Interviewer: The target is a DinB superfamily protein from a Chloroflexota bacterium: MANDEHHPQNAMSTEARSSVEEQARNDGTSDWTSLLARALTVRESWDHAAAELEESDAPSGPNDGPWSAWHVLNHVGGLAARAGEHLQAMTANGAVRQISPKEHWLGDEKSFAAVRSGAISGWDEFIGAITAATIAQAQEGSATHPAFGSFNPREFVALTLWHVGDHARQLRELRGLSEGENPGDSAGDLGRRRQTAH

The starting binder is a nanobody, numbered sequentially along its chain: QVQLQESGGGLVQAGGSLRLSCAASGSTLDDYTVGWYRQAPGKEREQVAGIPADDFTNYADSVKGRFTISRDNDTVYLQMNSLKPEDTAVYYCAASPFDGPSRRDYWDYWGQGTQVTVSS

Designer: All the structures and outcomes here are computed predictions, plausible but untested by experiment.

Interviewer: The first variant is P52A/D105T. Binder Pro52 in CDR2 rests against target Trp105, while binder Asp105 in CDR3 has no stable partner. Is it predicted to attach better?

Designer: No, less well, so the start remains the running best. The variant cannot be placed reliably on the target, leaving the cause unclear.

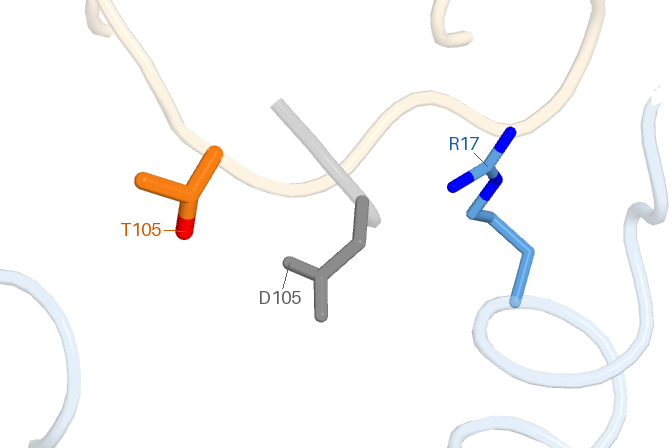
D105T near target Arg17, overlaid on the earlier pose, with the old side chain gray, the new orange and target residues blue. Here and below, any dashes link polar atoms that lie close in one sampled model; the text follows the consensus of the predictions, so the two can differ.

Interviewer: F56R replaces a CDR2 ring lying against target Trp70, His71, Trp105 and Asp108. Is predicted binding better, worse or the same?

Designer: Worse, so Phe56 stays. No dependable binding position emerges, but this largely aromatic patch probably suits a ring better than a flexible, charged chain.

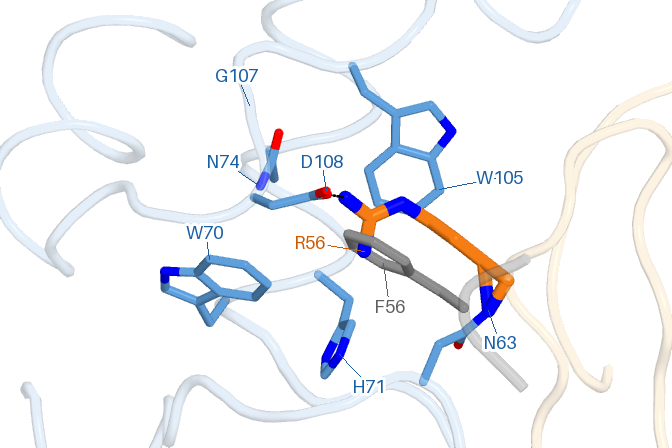
F56R beside target Trp70, His71, Trp105 and Asp108.

Interviewer: In D31N/P97M/Y106D, CDR1's Asp31 starts against target Pro101 and Pro146. In CDR3, Pro97 meets target His145, Ala147 and Phe148, and Tyr106 meets target Trp162. Is tighter binding expected?

Designer: No, about as tight, and the edits are dropped. The binder shifts: Asn31 only grazes its partners, Met97 meets target Pro146 and Ala147, and Asp106 pairs with target Arg169 but nears negative Asp166. Gains and losses may cancel.

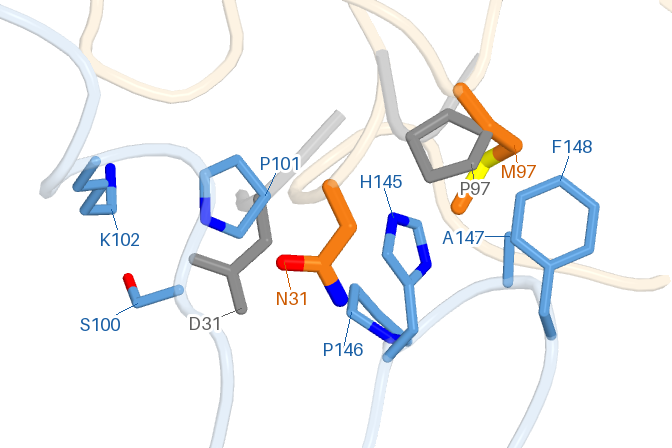
P97M and D31N with target Pro101, Pro146, Ala147 and Phe148.

Interviewer: A53T/D108Y changes CDR2's Ala53, against target Pro101 and Lys102, and CDR3's Asp108, salt-bridged to target Arg17. Does the modelled binder attach better?

Designer: Yes, and this becomes the running best. Thr53 adds hydrogen bonds to target Trp105 and the Pro101 backbone. Tyr108 lies against target Ala16, Arg17 and Phe148, its backbone bonding to Ser13. Together these seem to outweigh the lost salt bridge, though neither edit can be credited alone.

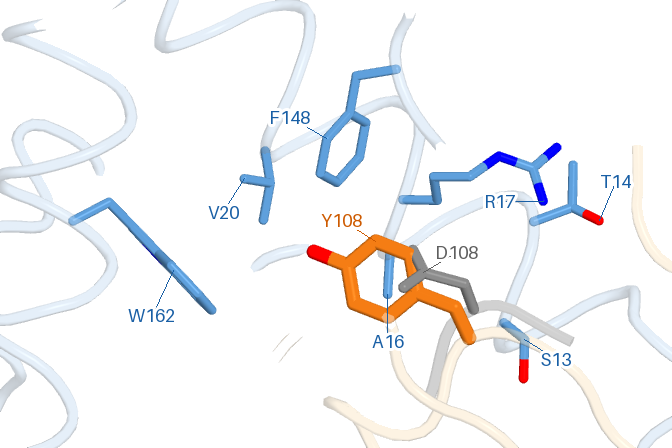
D108Y among target Ser13, Ala16, Arg17 and Phe148.

Interviewer: Take F56Y/G100L/D105N. Phe56 occupies its aromatic patch, the backbone of CDR3's Gly100 bonds to target Gln170, and Asp105 now brushes target Ala16. Is the prediction better, worse or the same?

Designer: Far better, and all three carry forward. Tyr56 contacts target Pro66 and His71, Leu100 meets target Asp166 and His167, and Asn105 has no lasting partner. The binder resettles, with Asp31 hydrogen-bonding to target Ser100 and Asp54 to target His71. Leucine may fill space that glycine leaves empty, but its share is not isolated.

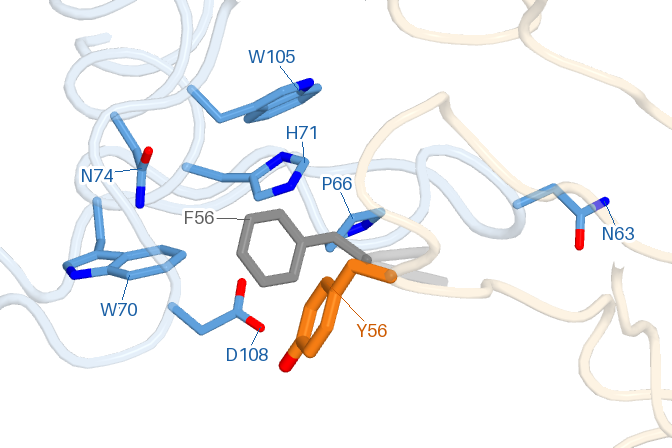
F56Y with target Pro66, Trp70, His71 and Trp105.

Interviewer: Y59F/Y108F removes two hydroxyls. CDR2's Tyr59 skims target Asn63, and Tyr108 lies against target Arg17 and Phe148. Is it predicted to bind more tightly?

Designer: No, about as tightly, so both tyrosines stay. The phenylalanines keep those contacts, and Phe108 adds target Ala147, suggesting that neither hydroxyl matters much.

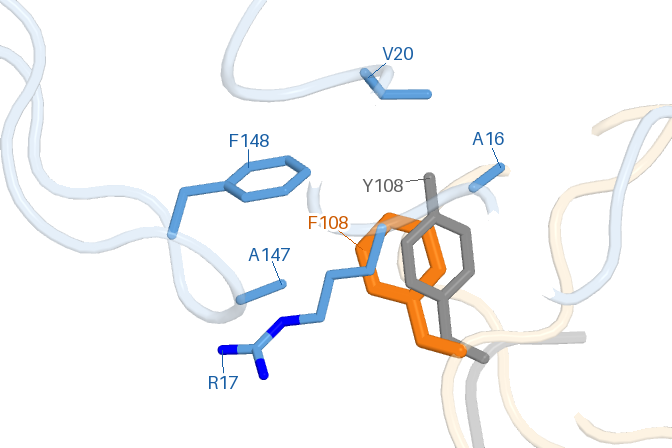
Y108F near target Arg17, Ala147 and Phe148.

Interviewer: P52L/D55G alters CDR2, where Pro52 now only grazes target Trp105 and Asp55 has no consistent contact. Is attachment expected to improve?

Designer: Yes, giving a new running best. Leu52 nestles against target Trp67 and Trp105, Gly55 stays unengaged, and Tyr56 gains a hydrogen bond to the target's Pro66 backbone. A longer nonpolar chain plausibly reaches the tryptophans better, though glycine's flexibility could also help.

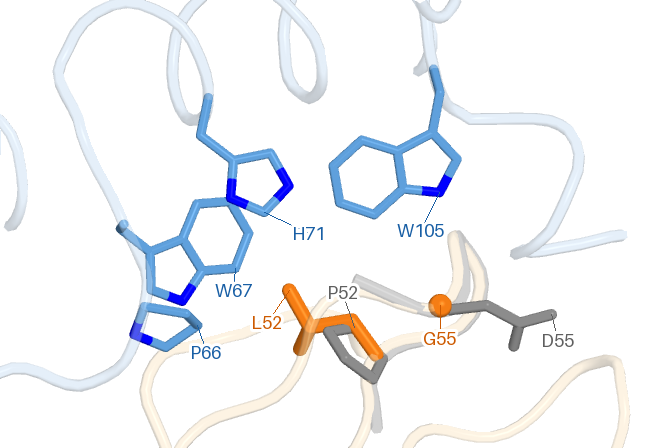
P52L and D55G with target Pro66, Trp67, His71 and Trp105.

Interviewer: D99V/R104Q changes CDR3. Asp99 contacts target Trp67, His75 and Trp105, with backbone bonds to His75 and His167. Arg104 salt-bridges target Asp166, Glu173 and Glu179. How does predicted binding compare?

Designer: Far worse, so neither is kept. Val99 touches target His75, Pro101 and Trp105 without those backbone bonds, Gln104 finds no regular partner, and Thr53 loses target Pro101 as the binder moves. Removing a positive charge from an acidic patch and disturbing the loop's anchoring could both contribute.

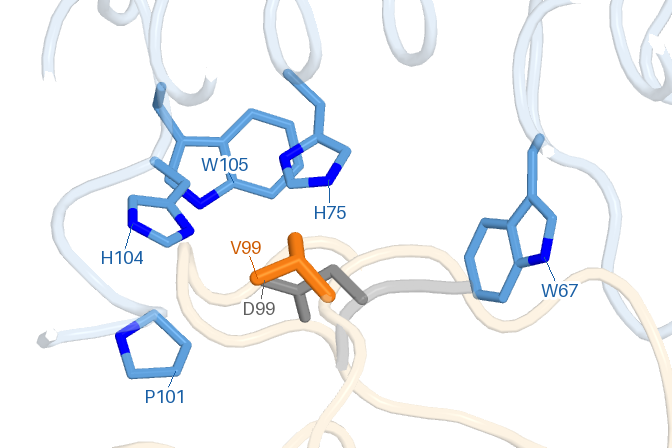
D99V among target Trp67, His75, Pro101 and Trp105.

Interviewer: Y106R replaces a ring now touching target Ala16, Val20 and Trp162. Is the computed binding tighter?

Designer: No, much the same, and Tyr106 stays. Arg106 reaches the same residues, probably because its long hydrocarbon stem can stand in for the ring.

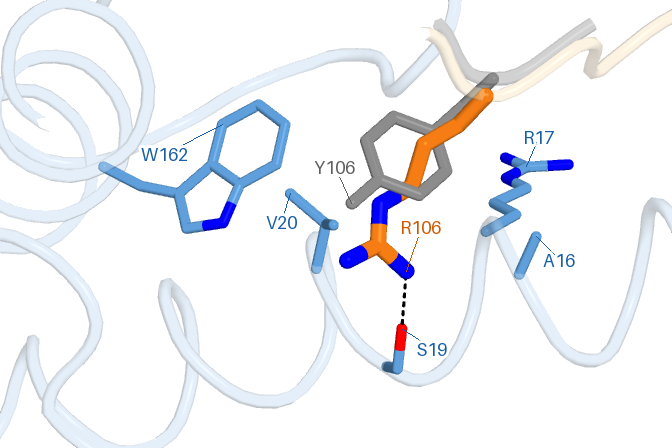
Y106R beside target Ala16, Val20 and Trp162.

Interviewer: In D31Y, the outgoing aspartate hydrogen-bonds to target Ser100 and the Lys102 backbone, and salt-bridges that lysine. Is the binder predicted to attach better?

Designer: No, less well, so Asp31 stays. Tyr31 leans on target Pro101 and Pro146 without those polar links, and Tyr32 loses its bond to the target's Pro146 backbone. This site appears to prefer a small acidic group.

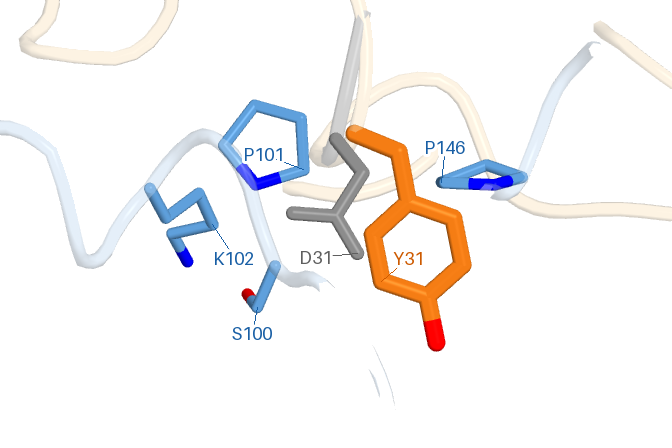
D31Y with target Ser100, Pro101, Lys102 and Pro146.

Interviewer: Y56H/Y106F swaps two rings. Tyr56 touches target His71 and bonds to the Pro66 backbone, while Tyr106 meets target Ala16, Val20 and Trp162. Is modelled binding better, worse or the same?

Designer: About the same, and the running best stands. His56 keeps target His71 but loses the hydrogen bond, and Phe106 keeps its neighbours. Ring contact seems to count for more than either hydroxyl.

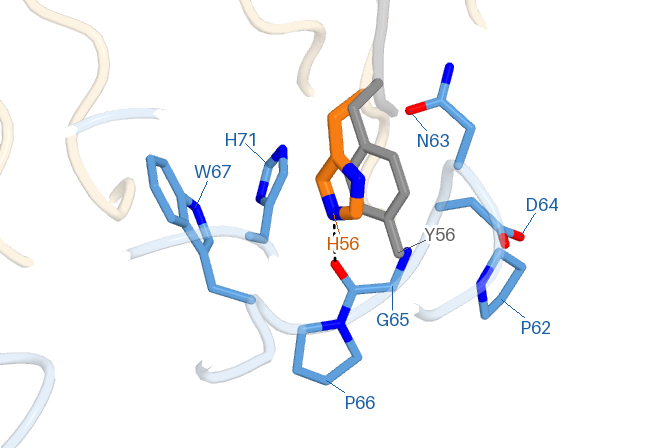
Y56H near target Pro66, Trp67 and His71.

Interviewer: Consider D30A/D99P/Y108D. CDR1's Asp30 salt-bridges target Lys102, Asp99's backbone bonds to target His75 and His167, and Tyr108 contacts target Arg17 and Phe148. Is tighter binding predicted?

Designer: No, far weaker, and all are discarded. Without a trustworthy placement, contacts cannot explain it. Proline lacks a backbone hydrogen to donate, which might matter at 99, but the lost charge at 30 and ring at 108 are also suspects.

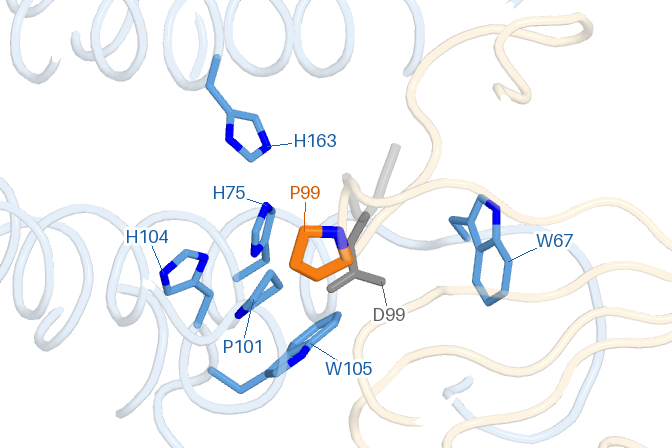
D99P with target Trp67, His75, Trp105 and His163.

Interviewer: F98S/P101Q/Y106G lies within CDR3. Phe98 sits among target Phe148, Leu159, Trp162 and His163. Binder Pro101 touches target Trp67 and Gln170, and Tyr106 covers target Ala16, Val20 and Trp162. Is it expected to attach better?

Designer: No, far less well, so none is kept. The binder shifts, with Ser98 touching target Pro101 and bonding through its backbone to target His163. Gln101 retains target Trp67, and Gly106 merely brushes target Met12. Losing both rings probably uncovers the hydrophobic surface around target Trp162, although the edit at 101 may contribute.

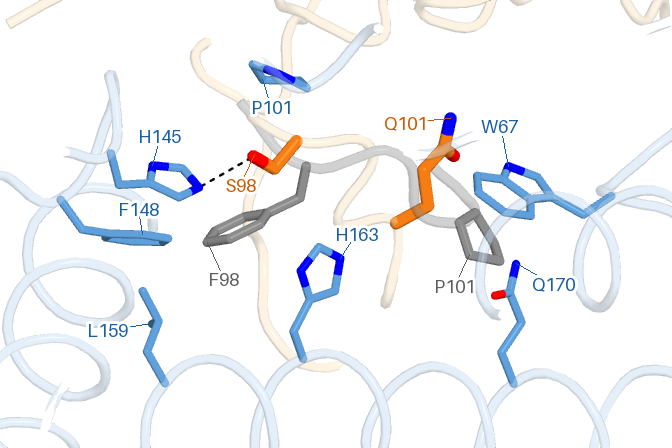
F98S and P101Q with target Trp67, Phe148, Leu159, His163 and Gln170.

Interviewer: D30W/T57M replaces Asp30, paired with target Lys102, and CDR2's Thr57, which has no firm contact. Is predicted binding better, worse or unchanged?

Designer: Worse, and both are dropped. Trp30 still touches target Lys102 and Met57 skims target Pro66, but positions 30 and 31 both lose their salt bridges to that lysine. That loss is the likely cost, though the edits are not separated.

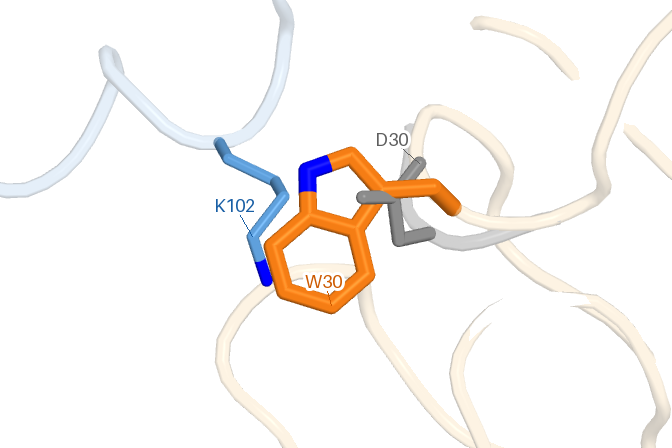
D30W beside target Lys102.

Interviewer: D54G removes a CDR2 side chain where the binder hydrogen-bonds to target His71 and rests against Trp105. Does the modelled variant bind more tightly?

Designer: Yes, more tightly, and the edit is kept. Gly54 hardly reaches target Trp105, but the binder shifts so that Leu52 gains target Pro66, and Tyr56 gains target Trp70 and Trp105 while losing its bond to Pro66. Glycine may let its neighbours settle closer.

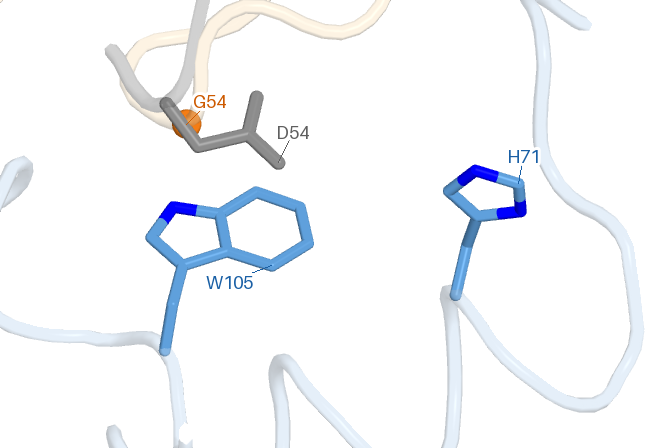
D54G with target His71 and Trp105.

Interviewer: Which design is best overall?

Designer: The one carrying P52L/A53T/D54G/D55G/F56Y/G100L/D105N/D108Y, predicted to bind far better than the start, with a confidently modelled interface: QVQLQESGGGLVQAGGSLRLSCAASGSTLDDYTVGWYRQAPGKEREQVAGILTGGYTNYADSVKGRFTISRDNDTVYLQMNSLKPEDTAVYYCAASPFDLPSRRNYWYYWGQGTQVTVSS

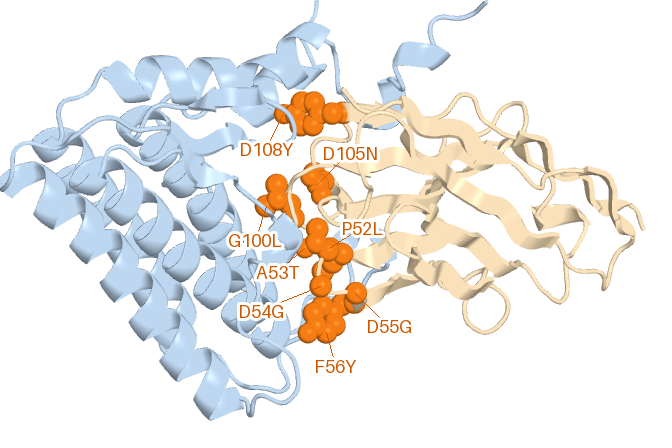
The final complex, with the target pale blue, the binder pale orange and side chains that differ from the start as orange spheres.

Interviewer: What does this target want from a binder?

Designer: In CDR1, the predictions favor aspartates at 30 and 31 beside target Lys102. In CDR2, they favor leucine at 52 and a ring at 56 against the target's Trp67, His71 and Trp105 patch, with hydrogen-bonding threonine at 53 and glycine at 54.

In CDR3, the favored binder sets Phe98 among target Phe148, Leu159 and Trp162, anchors Asp99's backbone to target histidines, and lays Leu100 against target His167. Arg104 faces target Asp166, Glu173 and Glu179, and a ring at 108 meets target Arg17 and Phe148. Many of these preferences are inferred from combined edits. Position 106 is tolerant, accepting tyrosine, phenylalanine or arginine.

The predictions argue against bulky aromatics at 30 or 31, arginine at 56, and combinations that strip CDR3's rings, replace Asp99 or neutralize Arg104.